Client: The target is a peptidase from a Flavobacteriales bacterium, possibly just one domain. Where does my 92-residue minibinder sit?

Target: MTSIVLSLILMTTNLLHVGQVAEYYFSLHEDQLQMKFVIEKDELFNFEFEGDCNFQKTTSLCLANYIKSNSTVKMNGEKINFDLGDSYTDHGHLILYFKAELKNVEIQSISIQNQCFFEFDSDYKNRIILDLDKFHKSYLLTKGKDSIHLK

Starting binder: GIERFRIFNIEFEYDPDENSLSWDPSEEDLEELLRELRGARRYREVDRDVDFVVRRNRGRYRDVRFYISIRREEIYISYDGRYYVAPLRRIR

In silico complex, binder last:
């Protein structure tokens, strides 16, 4: 037991490298669907996006457009068109808030395909955290399994 | 198939085919958990290379977050700026 505890403390220090994953937190705030995107900021230096997009000097709009182009979210069979709201840096993470208006707040089905970052790192992971009234479920998406369908 | 895990009075369902984790504790369940955690070992930082992250959407305990490693059979619980670790226990 004591040995195991000491090993865990040492391992947590060695495992502070949390790269290769992006997180997408979905929540519903009244009639507004929110998607909070979180990525370790230093990972962006490893990505070479097409065009004039350069995250060392580029605004959050460039990353937001990339995310919207490489993922699809449907609620009740209808595609959600997100707009970028706030963005900021917090403890080494870049955070983007996306918003969409929902006319019907009762969500009966969710479909998500997310292919972000796989062209840069085939081992990349996209964690989907559903934090909605009746959907409390988390998924880990990979290149080999990049989609969910939930009813 | 579906695998079930427990920490104290809270259950999680892991679906390896979907690579997903489900849970739905009451506020009363969360209150009981937080009472039990007062005596538990505390960690300053959590290994975020875990399999799943889950939390409540609304309510008093929306800041309670669970970080779950199926591979290591461990759960990290974040509340009020503090982190706690415990083993995941399989149930029937």
């Amino acid at each position: 037991m004591t040995s195991i505890v000491l090993s865990l403390i040492l391992m947590t220090t060695n495992l502070l490298h949390v790269g290769q994953v992006a997180e997408y937190y979905f929540s519903l705030h009244e009639d507004q669907l929110q998607m909070k995107f979180v990525i370790e900021k230093d990972e962006l230096f490893n990505f070479e996006f097409e065009g004039d997009c350069n995250f060392q000097k580029t605004t959050s709009l460039c990353l937001a457009n990339y995310i919207k182009s490489n993922s699809t979210v449907k609620m009740n069979g209808e595609k959600i068109n997100f707009d970028l709201g706030d963005s900021y840096t917090d403890h080494g993470h870049l955070i983007l808030y996306f918003k969409a208006e929902l006319k019907n707040v009762e969500i009966q089905s969710i479909s998500i395909q997310n292919q972000c970052f796989f062209e840069f790192d085939s081992d990349y992971k996209n964690r989907i955290i559903l934090d909605l009234d009746k959907f409390h479920k988390s998924y880990l998406l990979t290149k080999g399994k990049d989609s969910i369908h939930l009813k | 198939g579906i695998e079930r895990f427990r920490i104290f009075n809270i259950e999680f369902e892991y679906d390896p085919d979907e690579n997903s984790l489900s849970w739905d504790p009451s506020e009363e369940d969360l209150e009981e958990l937080l009472r039990e955690l007062r005596g538990a070992r505390r960690y300053r930082e959590v290994d975020r290379d875990v399999d799943f992250v889950v939390r409540r959407n609304r309510g008093r305990y929306r800041d309670v977050r669970f970080y779950i490693s199926i591979r290591r059979e461990e759960i990290y619980i974040s509340y009020d700026g503090r982190y706690y670790v415990a083993p995941l226990r399989r149930i029937r």

Consultant: Along the target strand running from H136 to L140, and against neighboring strands that carry Y25, R127 and D131. All structures and binding effects here are computed predictions, not measurements.

Client: Binder R65, on a strand, lies near the like charge of target K36. Would I regret ordering R65L?

Consultant: No, predicted binding improves greatly, making this the parent sequence, the best so far and the base for further substitutions. L65 packs against target Y25 and the binder shifts, bringing its V53 onto Y25 too. Trading repulsion for nonpolar contact probably helps.

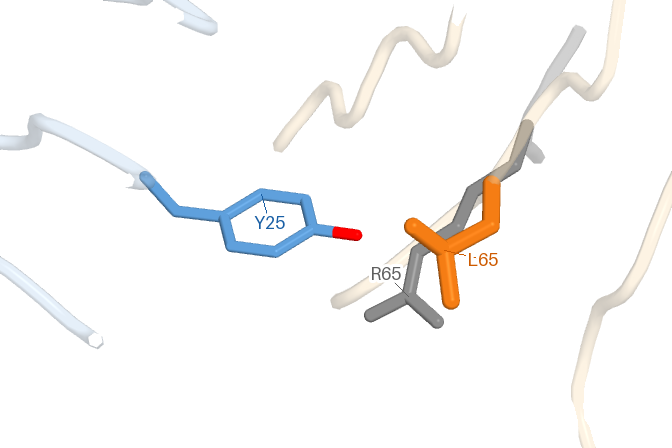
R65L beside target Y25, with the old side chain gray, the new one orange and target residues blue. The close-ups each come from a single predicted structure, whose polar contacts are dashed; the text counts only contacts that most of the models share.

Client: Binder loop residue W23 shares a backbone hydrogen bond with target H136. Does W23T make it stick better?

Consultant: Yes, predicted binding improves, and T23 joins the parent sequence. The backbone bond persists, so the contacts don't explain the gain.

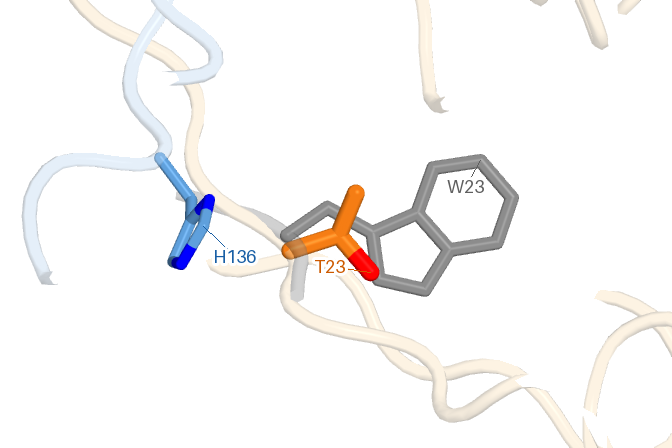
W23T beside target H136.

Client: Binder R48 salt-bridges target E23 and bonds to R127 through its backbone. V53 packs against target Y25 and R127, its backbone bonding to S138. Do R48K and V53Q destabilize the association?

Consultant: Yes, it is predicted to be far less stable, with no reliable placement of the binder. Glutamine may be too polar for that patch, but the two effects can't be separated.

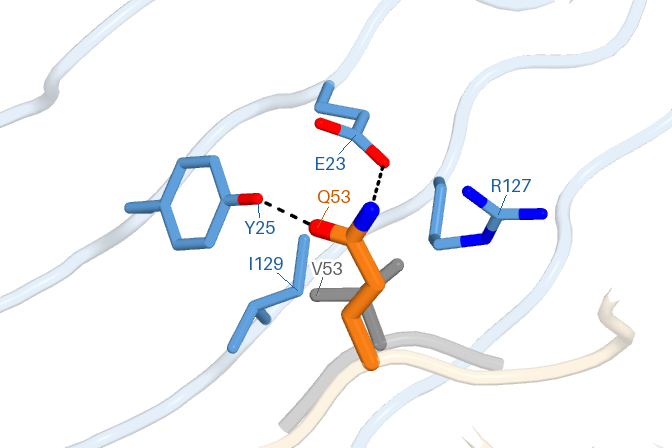
V53Q among target E23, Y25, R127 and I129.

Client: Binder D17's backbone bonds to target K145, while R56 rests on target H136 and bonds to the L130 and H136 backbones. With D17Q and R56N, is binding stronger or weaker?

Consultant: Neither; it is predicted to be about equal, and the parent sequence stays. Q17 only grazes target K145, and N56 grazes D131. The original bonds may be dispensable, unless the substitutions offset each other.

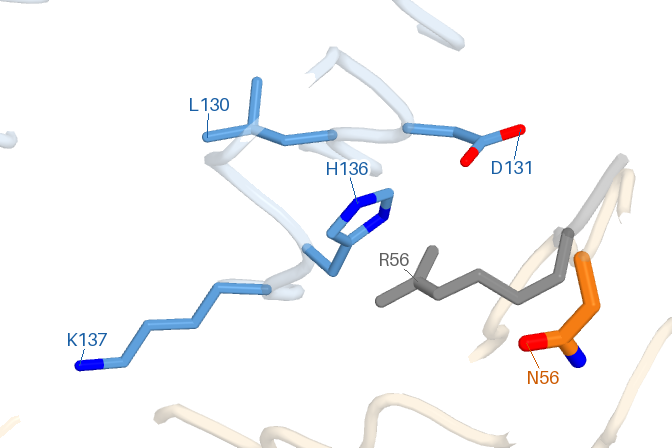
R56N near target L130, D131, H136 and K137.

Client: Binder D51, on a strand, just brushes target R127 and L140. Which way does D51Y shift affinity?

Consultant: Sharply downward in the prediction, with no dependable binding position. Aspartate may support the local shape or complement target R127's charge, though its faint contacts establish neither.

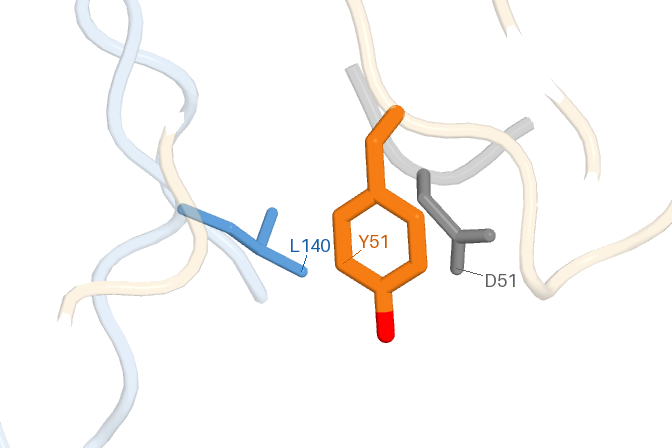
D51Y overlaid on the parent's pose, near target L140.

Client: Binder loop residue R58 salt-bridges target D131 and hydrogen-bonds to H136. Does R58P make binding less effective?

Consultant: Yes, far less, by prediction. P58 makes no lasting contact and the binder shifts. Its R55 picks up target D131, but apparently can't replace what R58 supplied.

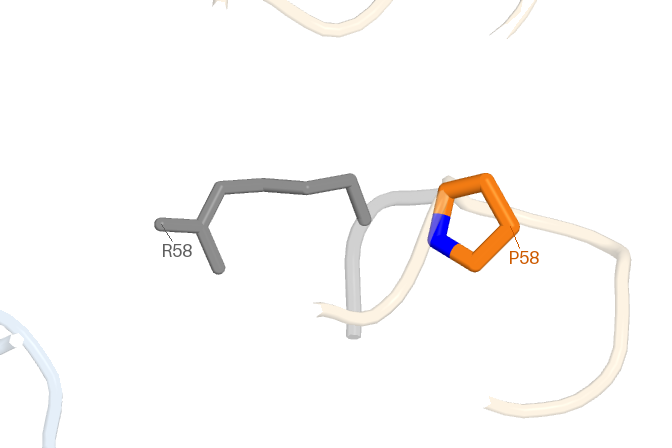
Position 58 in R58P, with the old binder overlaid on the new pose.

Client: In the next round, V54L changes a binder strand residue that grazes target I129 and S138. Would I regret it?

Consultant: Probably; predicted binding gets worse. L54 packs against target S138, but binder R56 and N57 lose hydrogen bonds to target L130 and D131. The extra bulk may displace those neighbors.

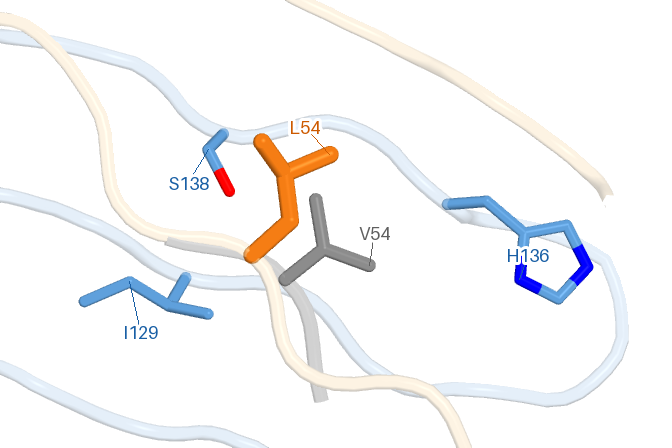
V54L beside target I129, H136 and S138.

Client: Back to binder V53, lying against target Y25 and R127. Does V53A help it stick?

Consultant: No, predicted binding is much worse. A53 keeps the backbone bond to target S138 but loses both packing contacts. Valine's branched, nonpolar side chain seems to fill space that alanine cannot.

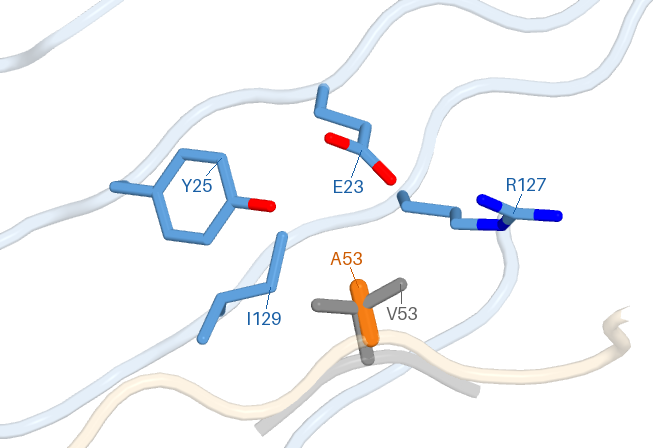
V53A among target E23, Y25, R127 and I129.

Client: Binder loop residue D49 rests against target H17. Does D49H make the complex less stable?

Consultant: Yes, far less stable, as modelled. H49 has no persistent contact, and binder R48 loses its backbone bond to target R127. Aspartate may hold this loop in position.

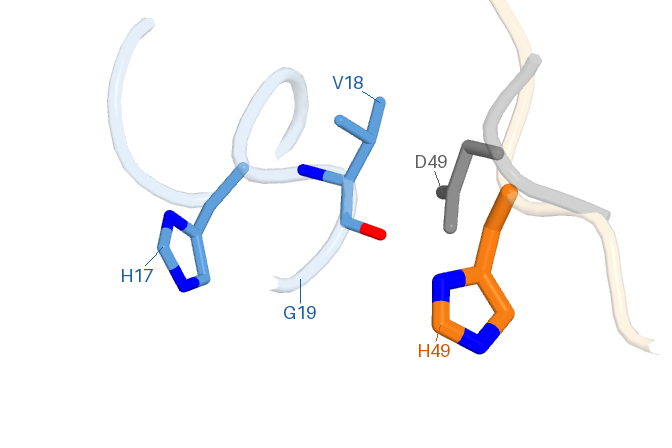
D49H near target H17, V18 and G19.

Client: Binder D51 brushes target R127 and L140; R55 packs against target Y25, near positive K36. Are D51F and R55Y together stronger or weaker?

Consultant: Much weaker in the prediction, with no convincing pose. That echoes D51Y, so a ring at 51 could be enough, leaving R55Y's effect unknown.

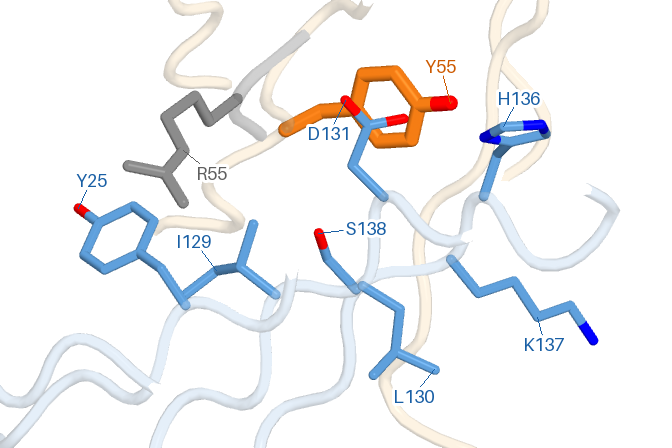
R55Y overlaid on the parent's pose, near target Y25, I129 and D131.

Client: Binder S20 lies against target Y139, and R48 pairs with target E23. Where do S20V and R48E send affinity?

Consultant: Far downward, by prediction, and the binder's placement is uncertain. Glutamate would face E23's like charge, a plausible cause, though S20V may contribute.

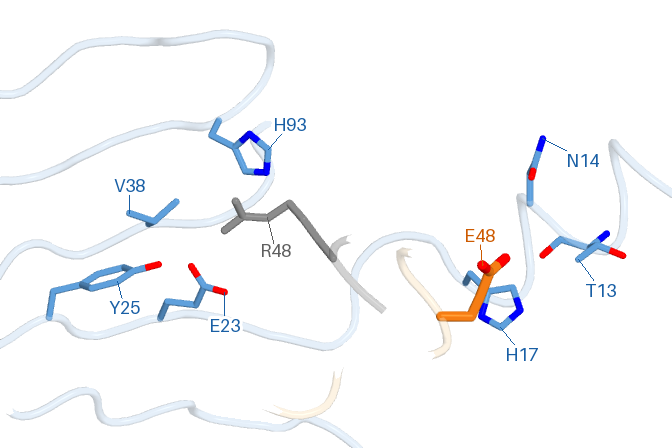
R48E overlaid on the parent's pose, near target H17, E23 and H93.

Client: Binder strand residue S22 packs against target K137, and D51 skims R127 and L140. Do S22D and D51P make binding less effective?

Consultant: Yes, much less, as computed. D22 keeps target K137 and adds a hydrogen bond to H136, while P51 still makes little contact. Binder D24, R48 and F52 each lose a contact. Proline may distort the strand, but neither substitution is isolated.

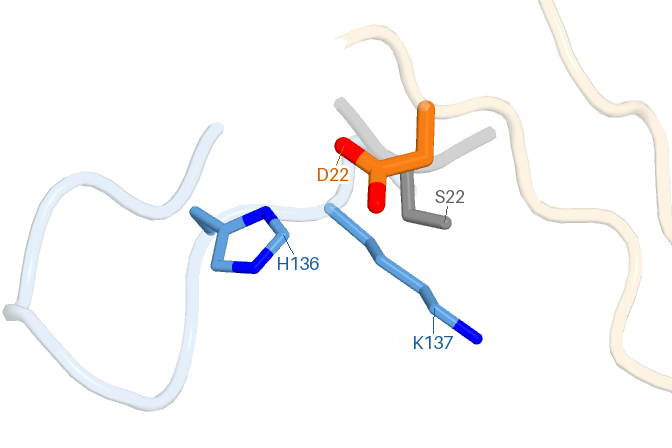
S22D beside target H136 and K137.

Client: Would I regret S22W alone, at that same contact with target K137?

Consultant: Probably; predicted binding falls steeply. W22 still meets K137, but binder D24 no longer packs against target H136, nor R55 against Y25. With S22D, this suggests that little serine suits the spot.

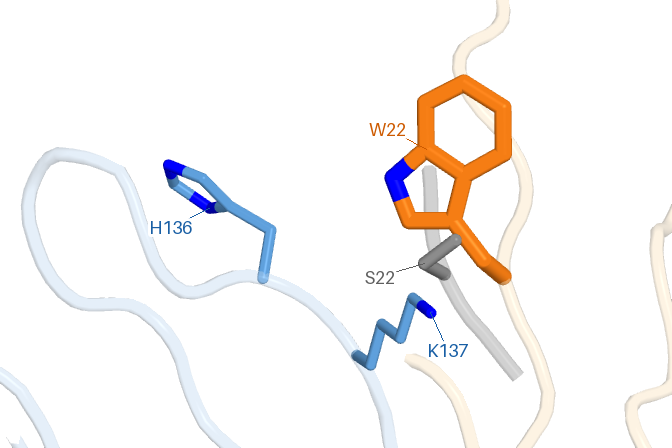
S22W beside target H136 and K137.

Client: Does D49G, at the loop contact with target H17, improve the grip?

Consultant: No, predicted binding is worse. As with histidine, both the H17 contact and binder R48's bond to target R127 disappear, again suggesting that aspartate organizes the loop.

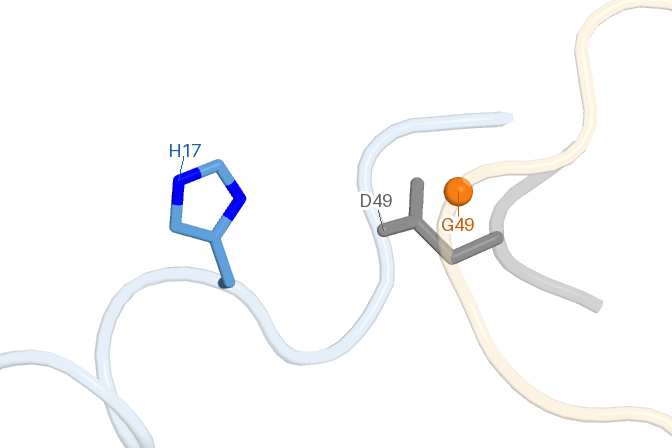
D49G beside target H17.

Client: Binder R55 touches target Y25 near K36, and R58 engages target D131 and H136. Do R55M and R58F destabilize the association?

Consultant: Yes, predicted stability drops. M55 keeps Y25 without the charge repulsion, but F58 finds no stable partner. Losing the salt bridge is a likely factor, as with R58P, though this pair can't establish that.

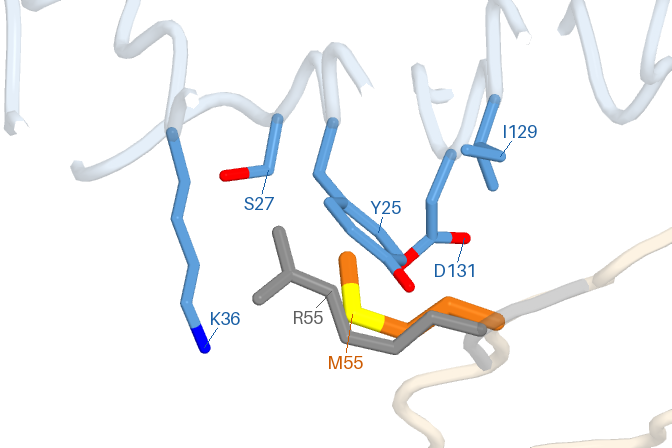
R55M among target Y25, K36, I129 and D131.

Client: Binder loop residue D24 packs against and hydrogen-bonds to target H136, while R55 rests on Y25. With D24L and R55I, stronger or weaker?

Consultant: Far weaker, by prediction. I55 packs against target Y25 and I129 and makes a backbone bond to H136, but L24 loses contact. The binder shifts, and its R56 loses its bonds to the target backbone. The added packing apparently can't compensate; either substitution could be responsible.

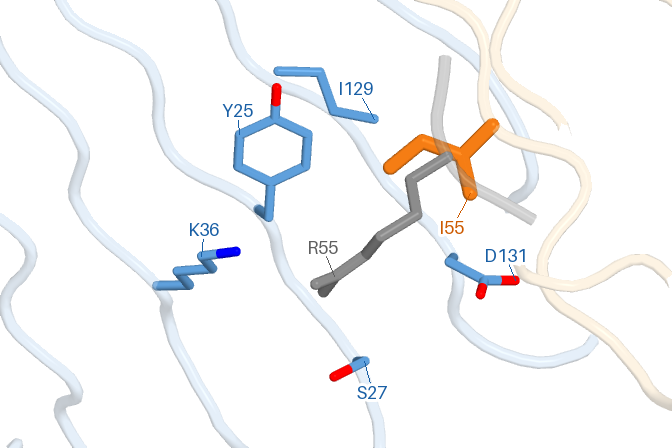
R55I among target Y25, K36, I129 and D131.

Client: Binder L65 now only grazes target Y25. Which way does L65A move affinity?

Consultant: Steeply downward in the prediction. A65 has no consistent target contact. Alanine is uncharged too, so leucine probably does more than remove repulsion, perhaps supporting the binder surface that meets Y25.

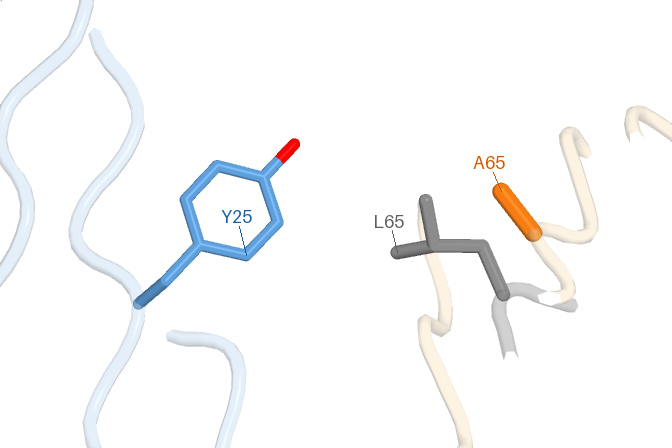
L65A near target Y25.

Client: Binder L21 pairs backbones with target S138, and loop residue Y43 has no regular target contact. Do L21I and Y43V make binding less effective?

Consultant: No, it is predicted to be more effective, and both enter the parent sequence. I21 keeps the backbone bond, and V43 remains out of contact. Binder S20 gains target K137, and R55 leaves K36 for a salt bridge with D131. Isoleucine may favor the strand's shape, but neither substitution can take sole credit.

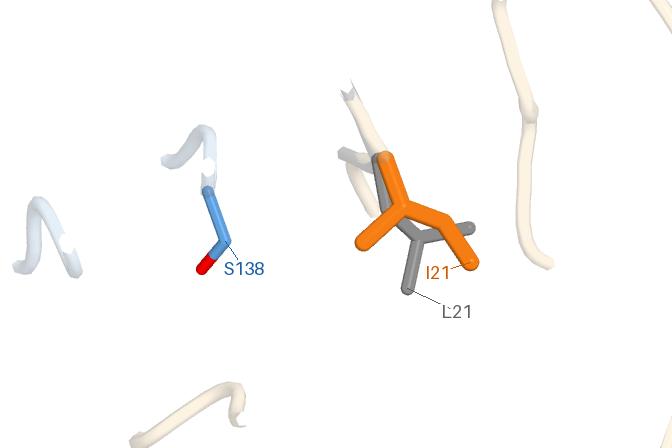
L21I beside target S138.

Client: Which design is best overall?

Consultant: The one carrying R65L, W23T, L21I and Y43V. It is predicted to bind far better than the start, with a confidently modelled interface.

Final binder: GIERFRIFNIEFEYDPDENSISTDPSEEDLEELLRELRGARRVREVDRDVDFVVRRNRGRYRDVLFYISIRREEIYISYDGRYYVAPLRRIR

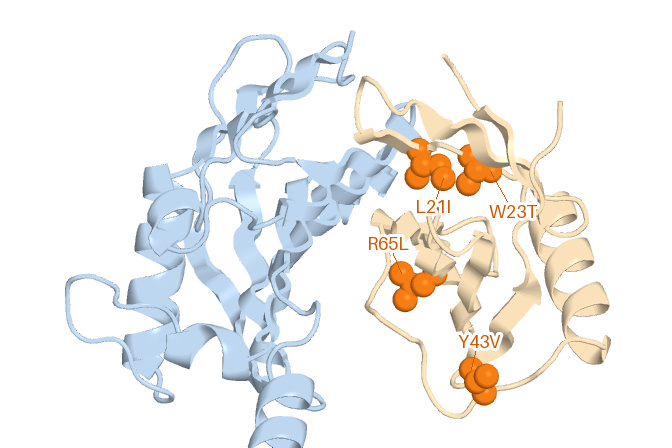
The final complex, with the target pale blue, the binder pale orange and side chains that differ from the start as orange spheres.

Client: What does this target want from a binder?

Consultant: The predictions favor backbone pairing of binder N19 and I21 with target L140 and S138, alongside small S22. They favor nonpolar side chains near target Y25, with valine at binder 53 and leucine at 65, and threonine over tryptophan at 23.

Around that core, they favor arginine at binder 58 for target D131, and aspartate at 49 and 51. R48 facing target E23 and D24 against H136 look worth keeping, though neither is changed alone.

They disfavor rings at binder 22 and 51, extra bulk at 54, shrinking 53 or 65, and arginine at 65, near target K36. A new contact is a poor guide by itself, since several variants gain one, lose others nearby and are predicted to bind worse.